# Fitting a minibinder to a bacterial transcriptional regulator

How can a small protein grip a surface that mixes aromatic rings, charged side chains and an exposed stretch of backbone? Covering the rings releases water, but any polar group buried along with them needs a new partner. This is the problem that a site on a bacterial transcriptional regulator poses to a 94-residue helical minibinder. All structures and binding outcomes here are computed rather than measured, and may be mistaken.

Target sequence: MPVRNNLIGLLEKKGKSLYWLAQETGISYPTLHKISKNETDSIKFSILELICKVLECRLEEFLEIKE

Starting binder: MSEEEREIRRYLRKARRAFELAERNRGNEDLFNYYMEQLAAYALKALEIHNKETGGKMTEESRVFDDLIGAVQNNQDDPEKVRRDLELLLEMFD

This is the structural model for those sequences.
Amino acid sequence: MPVRNNLIGLLEKKGKSLYWLAQETGISYPTLHKISKNETDSIKFSILELICKVLECRLEEFLEIKE
Amino acid sequence: MSEEEREIRRYLRKARRAFELAERNRGNEDLFNYYMEQLAAYALKALEIHNKETGGKMTEESRVFDDLIGAVQNNQDDPEKVRRDLELLLEMFD
């Protein structure tokens, strides 16, 4: 059962670009791009914390477990 | 055309030139990688200006920038896709 993220959906809701998120979080643009495409097997807890803090979202809004 | 849009176009033309040089050198791994890195660098400079001018808003242009730069930086280099995105960006900025 794959875990996926809703990064693009959250950015769309906030009206902010992926590049903006890179600038606000300090996470590299290539890393965020791979995350946005769900092309990684893992995400560091520090990265999850930064993303959710800047986007002001809950973890369950960012990560999905498809049932 | 604003000064910022003119500067964005200037960087996009440099990115297109770098792409053309990369394509002409596909048989030389070192030169190809050098020009693809230049492509990404120029596209990022254009995106930086756009991001500053828009306050970081998600725009149609930012989506195309993301697609282009992400493909190049993650070694997902479909040359038709790169060319299409570059031409689309140049058209979007006049």
């Amino acid at each position: 059962m794959p875990v996926r993220n809703n990064l693009i959906g959250l950015l769309e809701k906030k009206g902010k670009s992926l590049y903006w998120l890179a600038q606000e979080t300090g996470i590299s643009y290539p890393t965020l791009h791979k995350i946005s495409k769900n092309e990684t097997d893992s995400i560091k807890f520090s990265i999850l914390e930064l993303i959710c803090k800047v986007l002001e979202c809950r973890l369950e809004e960012f990560l999905e477990i498809k049932e | 055309m604003s000064e910022e849009e003119r500067e964005i176009r200037r960087y996009l033309r440099k990115a297109r030139r770098a792409f053309e040089l990369a394509e002409r050198n596909r048989g030389n791994e070192d030169l190809f990688n050098y020009y693809m890195e230049q492509l990404a660098a120029y596209a990022l400079k254009a995106l930086e200006i756009h991001n500053k001018e828009t306050g970081g808003k998600m725009t149609e242009e930012s989506r195309v920038f993301d697609d282009l730069i992400g493909a190049v930086q993650n070694n997902q280099d479909d040359p038709e896709k790169v060319r299409r995105d570059l031409e689309l960006l140049l058209e979007m900025f006049d």

Initially, binder helix 2 rests on target Tyr19, the following loop pairs with the target's Gly15–Ser17 segment, and helix 3 reaches from target Glu12 to Tyr29, Pro30 and His33. Every swap is made in the binder, starting from the best design so far, called the baseline.

## Variant 1

Is Glu48Tyr predicted to disrupt association with the target?

Result: Yes, severely. Glu48 in helix 2 only grazes target Tyr19, yet with tyrosine there the binder cannot be placed reliably. A bulky ring may crowd this edge of the interface.

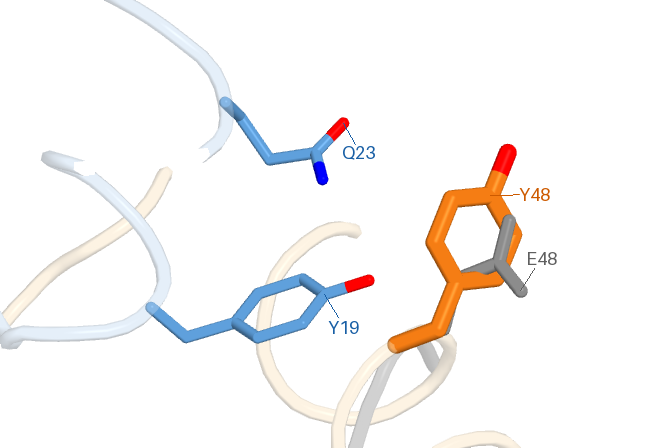
Glu48Tyr beside target Tyr19 and Gln23, with the old side chain gray, the new one orange and target residues blue. Each close-up shows one of several predicted models, with close polar atoms joined by dashes; the text follows the consensus of the predictions, so the two can differ.

## Variant 2

What is the expected binding outcome of Gln76Ser?

Result: Probably unchanged binding, so the baseline stays. Loop residue Gln76 hydrogen-bonds to target Glu39, whereas the shorter serine makes no lasting contact. That bond seems to contribute little, perhaps because water replaces it easily.

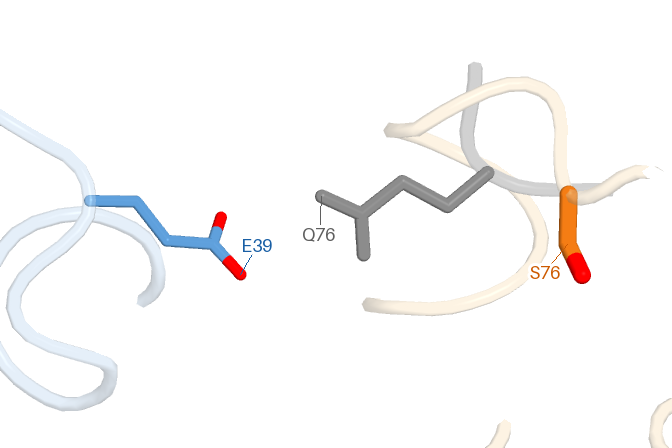
Gln76Ser beside target Glu39.

## Variant 3

Is Met58Val/Gln73Tyr predicted to bind less well than the baseline?

Result: Yes, far less well. Loop residue Met58 lies against target Leu11, Glu12 and Lys16 and bonds backbone to backbone with Gly15, while Gln73 in helix 3 touches target Pro30. The variant has no dependable bound structure. Valine branches close to the backbone and might distort the loop, but the swaps are not tested separately.

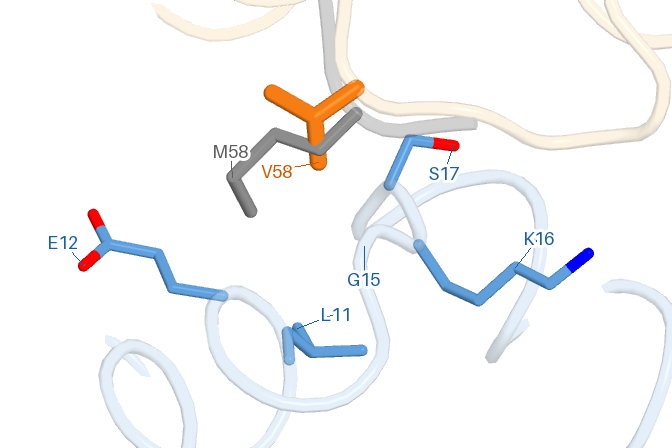
Met58Val beside target Leu11, Glu12 and Gly15–Ser17.

## Variant 4

Is Leu47Asp/Gly56Gln/Lys57His modelled as worse at binding than the baseline?

Result: Yes, far worse, with no credible placement. In the baseline, Leu47 of helix 2 covers target Tyr19, loop residue Gly56 bonds to the target's Ser17 backbone, and Lys57 skims the same segment. Putting a charge against the ring or stiffening the loop could each be costly.

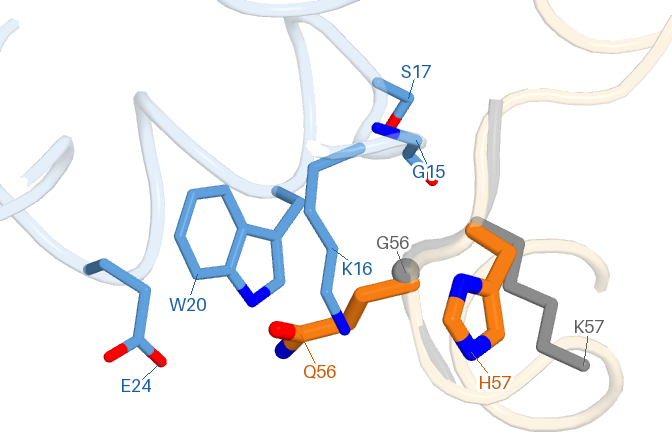
Gly56Gln/Lys57His laid onto the earlier design's pose, beside target Gly15–Ser17, Trp20 and Glu24.

## Variant 5

Can Lys57Ala/Met58Leu out-bind the baseline in the prediction?

Result: Yes, and both loop swaps are kept. Ala57 brushes the target as lightly as lysine does. Leu58 preserves the backbone bond to target Gly15 and the contacts with Glu12 and Lys16, but leans on Gly15 instead of Leu11. Leucine may offer a similar nonpolar surface with less flexibility to lose, though either swap could supply the gain.

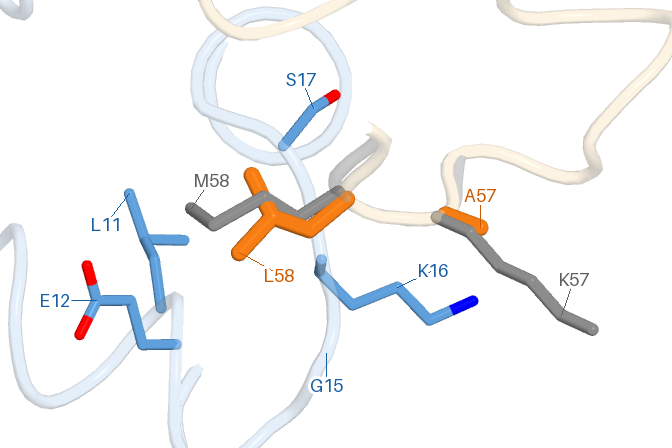
Lys57Ala/Met58Leu beside target Leu11, Glu12 and Gly15–Ser17.

## Variant 6

Does Leu58Thr/Asn74Leu disrupt the modelled association?

Result: Yes, severely, leaving the binder's position uncertain. Threonine puts a small, polar, beta-branched side chain where Leu58 meets target Glu12, Gly15 and Lys16. In the loop after helix 3, Asn74 touches target Lys34 and hydrogen-bonds to His33, a bond leucine's side chain cannot make. Either change could be responsible.

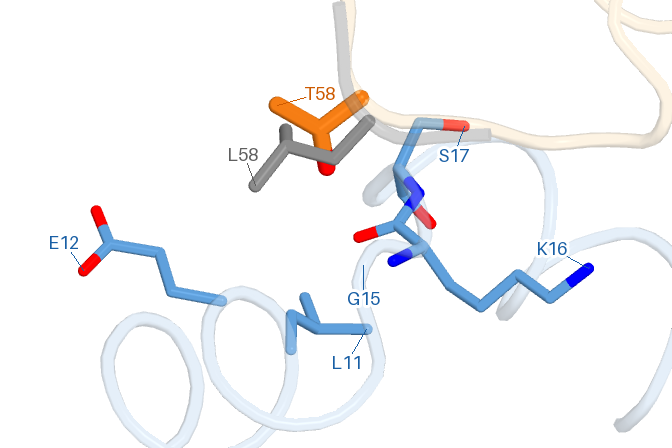
Leu58Thr beside target Leu11, Glu12 and Gly15–Ser17.

## Variant 7

What is Ala57Arg/Ile69Leu expected to do to binding?

Result: Probably improve it, and this becomes the baseline. Arg57 still only skims the target, and Leu69 in helix 3 meets target Tyr29 as isoleucine does. Elsewhere, binder Glu48 settles against target Tyr19, and binder Asn51 gains hydrogen bonds to Ser17 and Gln23. Binder Asp66 stops pressing on Tyr29, and binder Asn74 leaves His33 and Lys34. This suggests a favorable reseating that cannot be assigned to one swap.

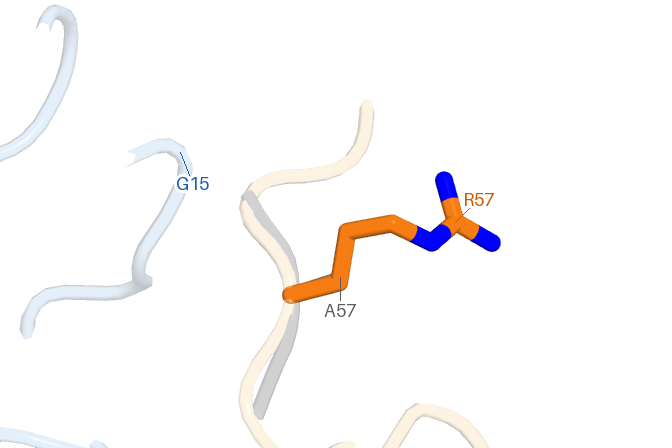
Ala57Arg beside target Gly15.

## Variant 8

Is Glu48Gly/Glu53Val/Gln73Tyr computed to bind less well than the baseline?

Result: No, it is predicted to bind better, and all three swaps carry forward. Gln73 touches target Pro30 and Lys34 and bonds to the Pro30 backbone, whereas Tyr73 lies against Tyr29, Pro30 and His33, rings that plausibly suit an aromatic partner. In helix 2, Gly48 largely releases target Tyr19, Leu44 comes into contact with it, and position 53 stays off the interface. The backbone of binder Gly70 also bonds to target His33. No swap is isolated, but tyrosine's acceptance here casts suspicion on Met58Val in variant 3.

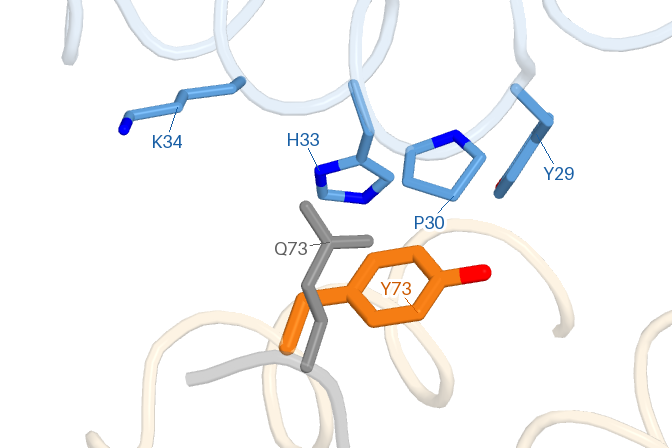
Gln73Tyr beside target Tyr29, Pro30, His33 and Lys34.

## Variant 9

Is Ala18Tyr/Asp30Arg predicted to be a worse binder than the baseline?

Result: No, it is about equivalent and is not kept. These positions, in helices 1 and 2, make no persistent target contact before or after.

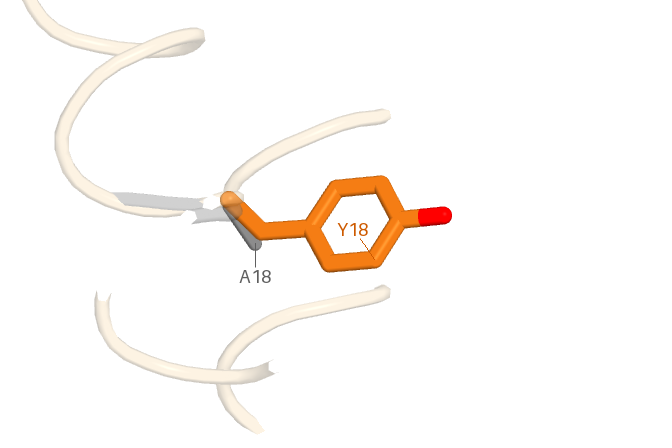
Ala18Tyr, with no target residue close enough to draw.

## Variant 10

Can Asn51Val be expected to out-bind the baseline?

Result: No, it falls far short. Valine in helix 2 still touches target Tyr19 but loses asparagine's hydrogen bonds to Ser17 and Gln23, and binder Tyr73 slips off target His33. This lone swap suggests that the amide's polar bonds matter and that nonpolar contact cannot replace them.

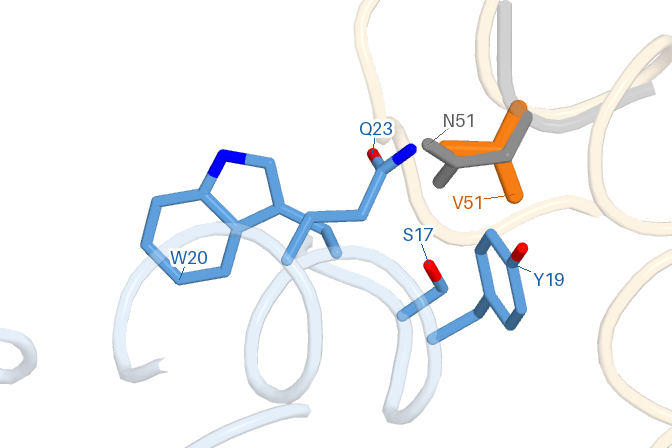
Asn51Val beside target Ser17, Tyr19, Trp20 and Gln23.

## Variant 11

Does Glu23Asp disrupt the computed association?

Result: No, association is essentially unaffected, and the baseline stands. The swap shortens a helix 1 side chain while preserving its charge, and neither form steadily engages the target.

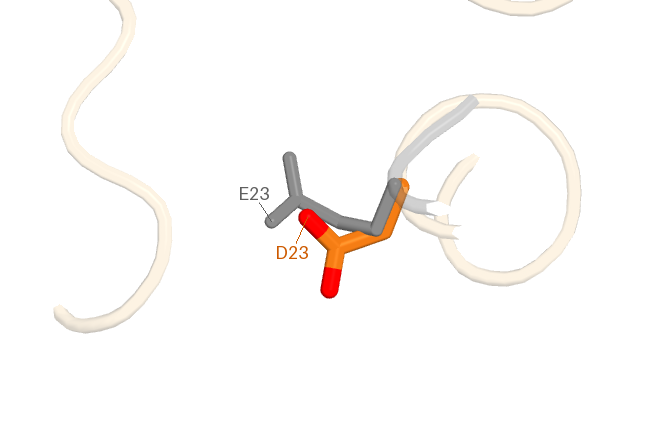
Glu23Asp, with no target residue in drawing range.

## Variant 12

What binding outcome is expected from Glu5Ser/Glu91Arg?

Result: Probably no change, and neither swap is kept. Both positions, in helices 1 and 4, remain off the interface, which may explain why even a charge reversal matters little.

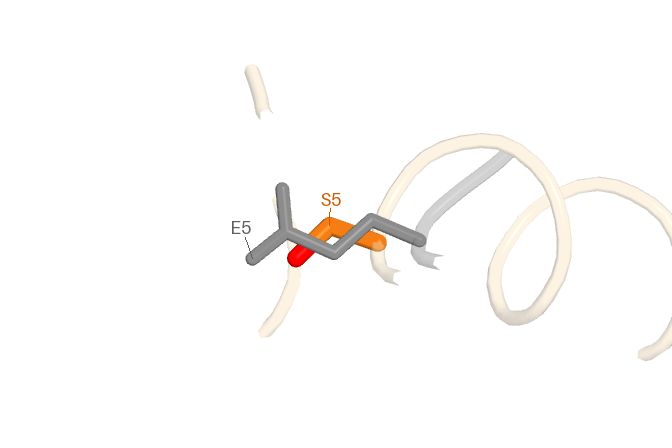
Glu5Ser, with no target residue near enough to show.

## Variant 13

Is Gly56Trp expected to bind less well than the baseline?

Result: Yes, far less well. Gly56 brings the loop backbone into a hydrogen bond with the backbone of target Ser17, and with tryptophan no reliable complex emerges. Glycine's small size or unusual backbone freedom probably permits this close approach, which also fits variant 4.

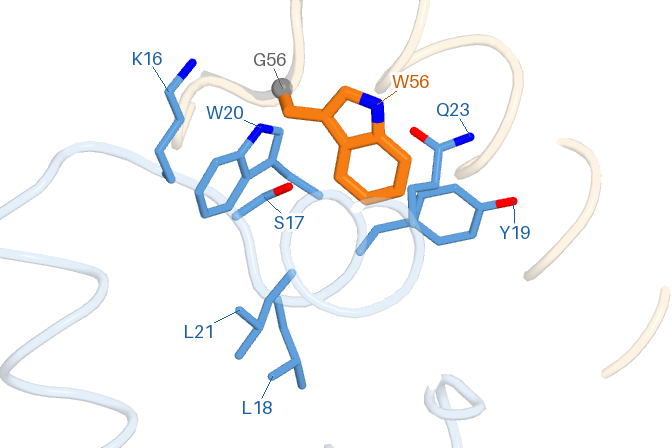
Gly56Trp laid onto the earlier design's pose, beside target Lys16–Leu21 and Gln23.

## Variant 14

Is Leu86Phe modelled as worse at binding than the baseline?

Result: No, it is predicted to be better and becomes the baseline. Neither side chain at this helix 4 position steadily touches the target. Binder Asn74 nevertheless regains its bond to target His33 and meets Lys37, while binder Gly70 loses its bond to His33. The larger ring may adjust the helix bundle, but direct contacts do not explain the gain.

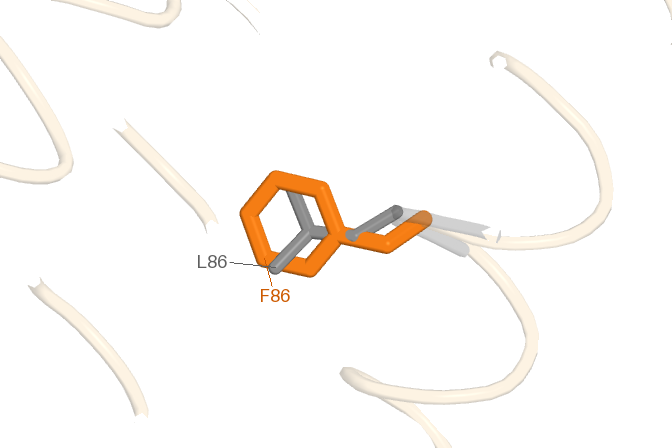
Leu86Phe, with no target residue close enough to draw.

## Variant 15

Can Leu44Phe surpass the baseline in predicted binding?

Result: No, it falls short. Both side chains reach from helix 2 to target Tyr19 and Tyr29, but the variant loses the backbone bond from binder Gly55 to target Lys16 and the contact between binder Asn74 and target Lys37. The extra bulk may lever other parts of the interface apart.

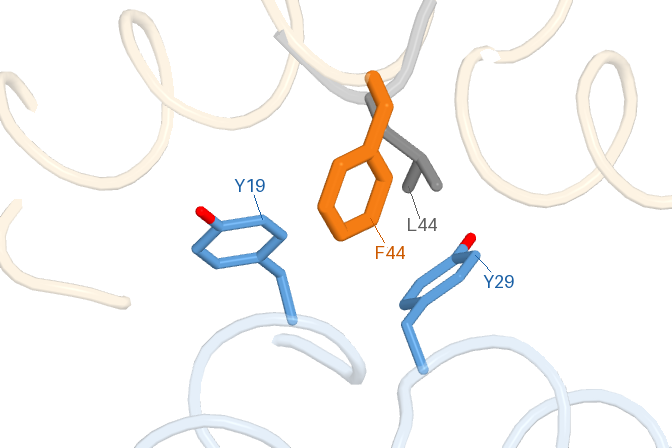
Leu44Phe beside target Tyr19 and Tyr29.

## Variant 16

Is Leu58Tyr/Asp66Glu predicted to disrupt association?

Result: Yes, severely. Tyr58 keeps the backbone bond to target Gly15 but leaves Glu12, lying against Lys16 and Ser17. In helix 3, Asp66 touches target Leu18, hydrogen-bonds to Tyr29 and bonds through its backbone to His33, whereas Glu66 bonds only to the Leu18 backbone. Binder Asn74 also leaves target Lys37. Either replacement may be too long for its site.

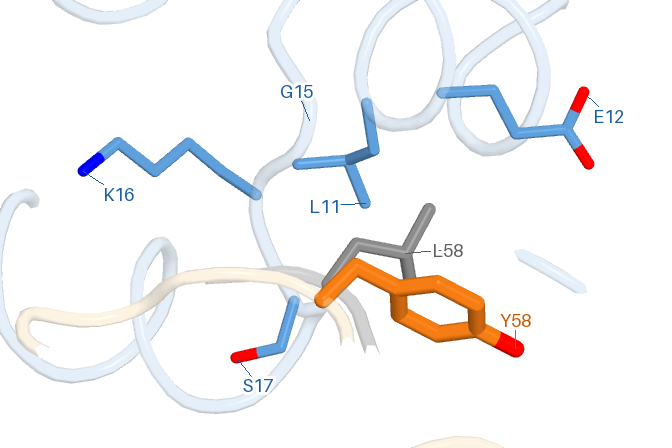
Leu58Tyr beside target Leu11, Glu12 and Gly15–Ser17.

## Variant 17

What is the expected binding outcome of Leu47His/Leu69Phe/Gly70Ile?

Result: Probably greatly diminished binding, with no trustworthy bound arrangement. In the baseline, Leu47 covers target Tyr19 and Tyr29, Leu69 meets target Tyr29, and Gly70 grazes target His33. Added polarity at 47 or added bulk on helix 3 could spoil this fit.

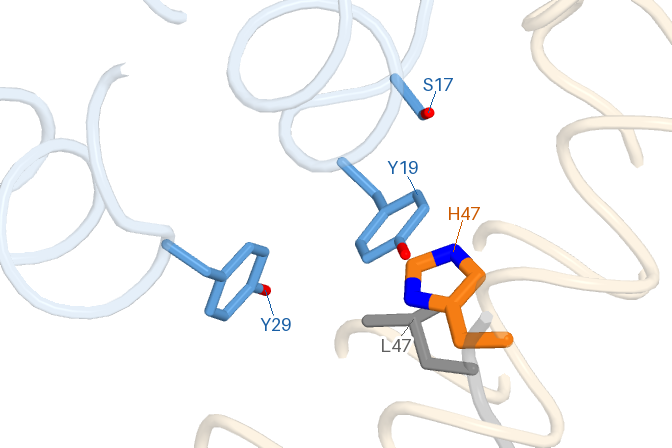
Leu47His beside target Ser17, Tyr19 and Tyr29.

## Variant 18

Is Asp66Tyr/Tyr73Ala computed to bind less well than the baseline?

Result: Yes, far less well, and its placement is unreliable. On helix 3, a large ring replaces the short acid that bonds to target Tyr29, while a methyl group replaces the ring covering target Tyr29, Pro30 and His33. Crowding, lost contact or both may be to blame.

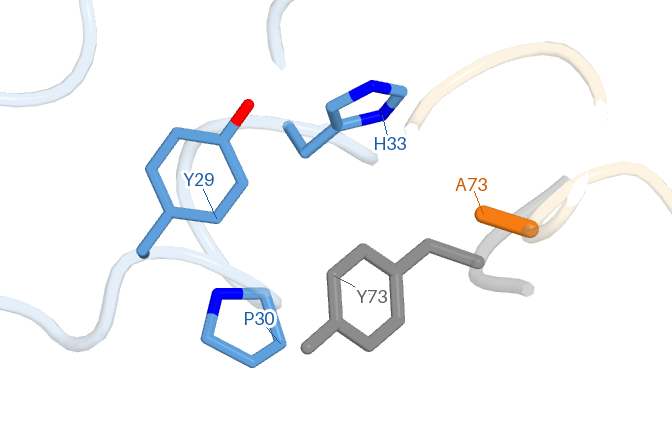
Tyr73Ala laid onto the earlier design's pose, beside target Tyr29, Pro30 and His33.

## The resulting design

Variant 14 is the overall best, predicted to bind far better than the start. It carries Glu48Gly/Glu53Val/Lys57Arg/Met58Leu/Ile69Leu/Gln73Tyr/Leu86Phe, and its interface is modelled with confidence.

Final sequence: MSEEEREIRRYLRKARRAFELAERNRGNEDLFNYYMEQLAAYALKALGIHNKVTGGRLTEESRVFDDLLGAVYNNQDDPEKVRRDFELLLEMFD

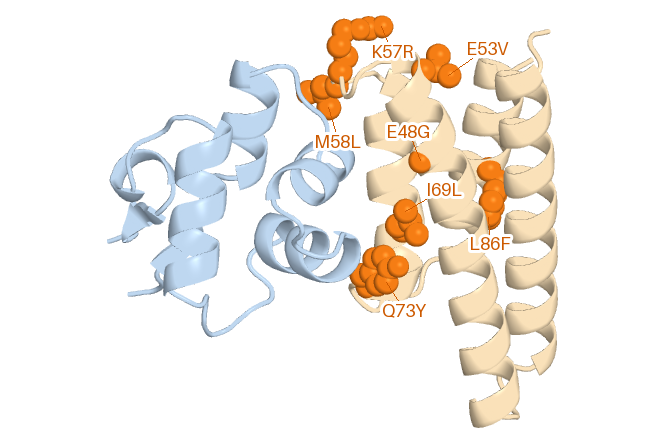
The final complex, with the target pale blue, the binder pale orange and side chains that differ from the start as orange spheres.

## What this target wants

The predictions favor leucines at binder positions 44, 47 and 69 over the target's Tyr19 and Tyr29 patch, with tyrosine at 73 against target Tyr29, Pro30 and His33. They also favor short polar side chains alongside: binder Asn51 for target Ser17 and Gln23, and binder Asp66 for target Tyr29. Binder Arg63 pairs with target Glu12 and binder Asn74 bonds to target His33, though neither is tested alone.

In the loop, the models favor glycine at 56 and leucine at 58, supporting backbone bonds to the target's Gly15–Ser17 segment. Away from the interface, phenylalanine at 86 is predicted to help.

Single swaps argue against large rings at binder positions 44, 48 and 56, and against losing the amide at 51. Combined swaps warn, less certainly, against polarity at 47, beta-branched or aromatic residues at 58, and larger side chains at 66.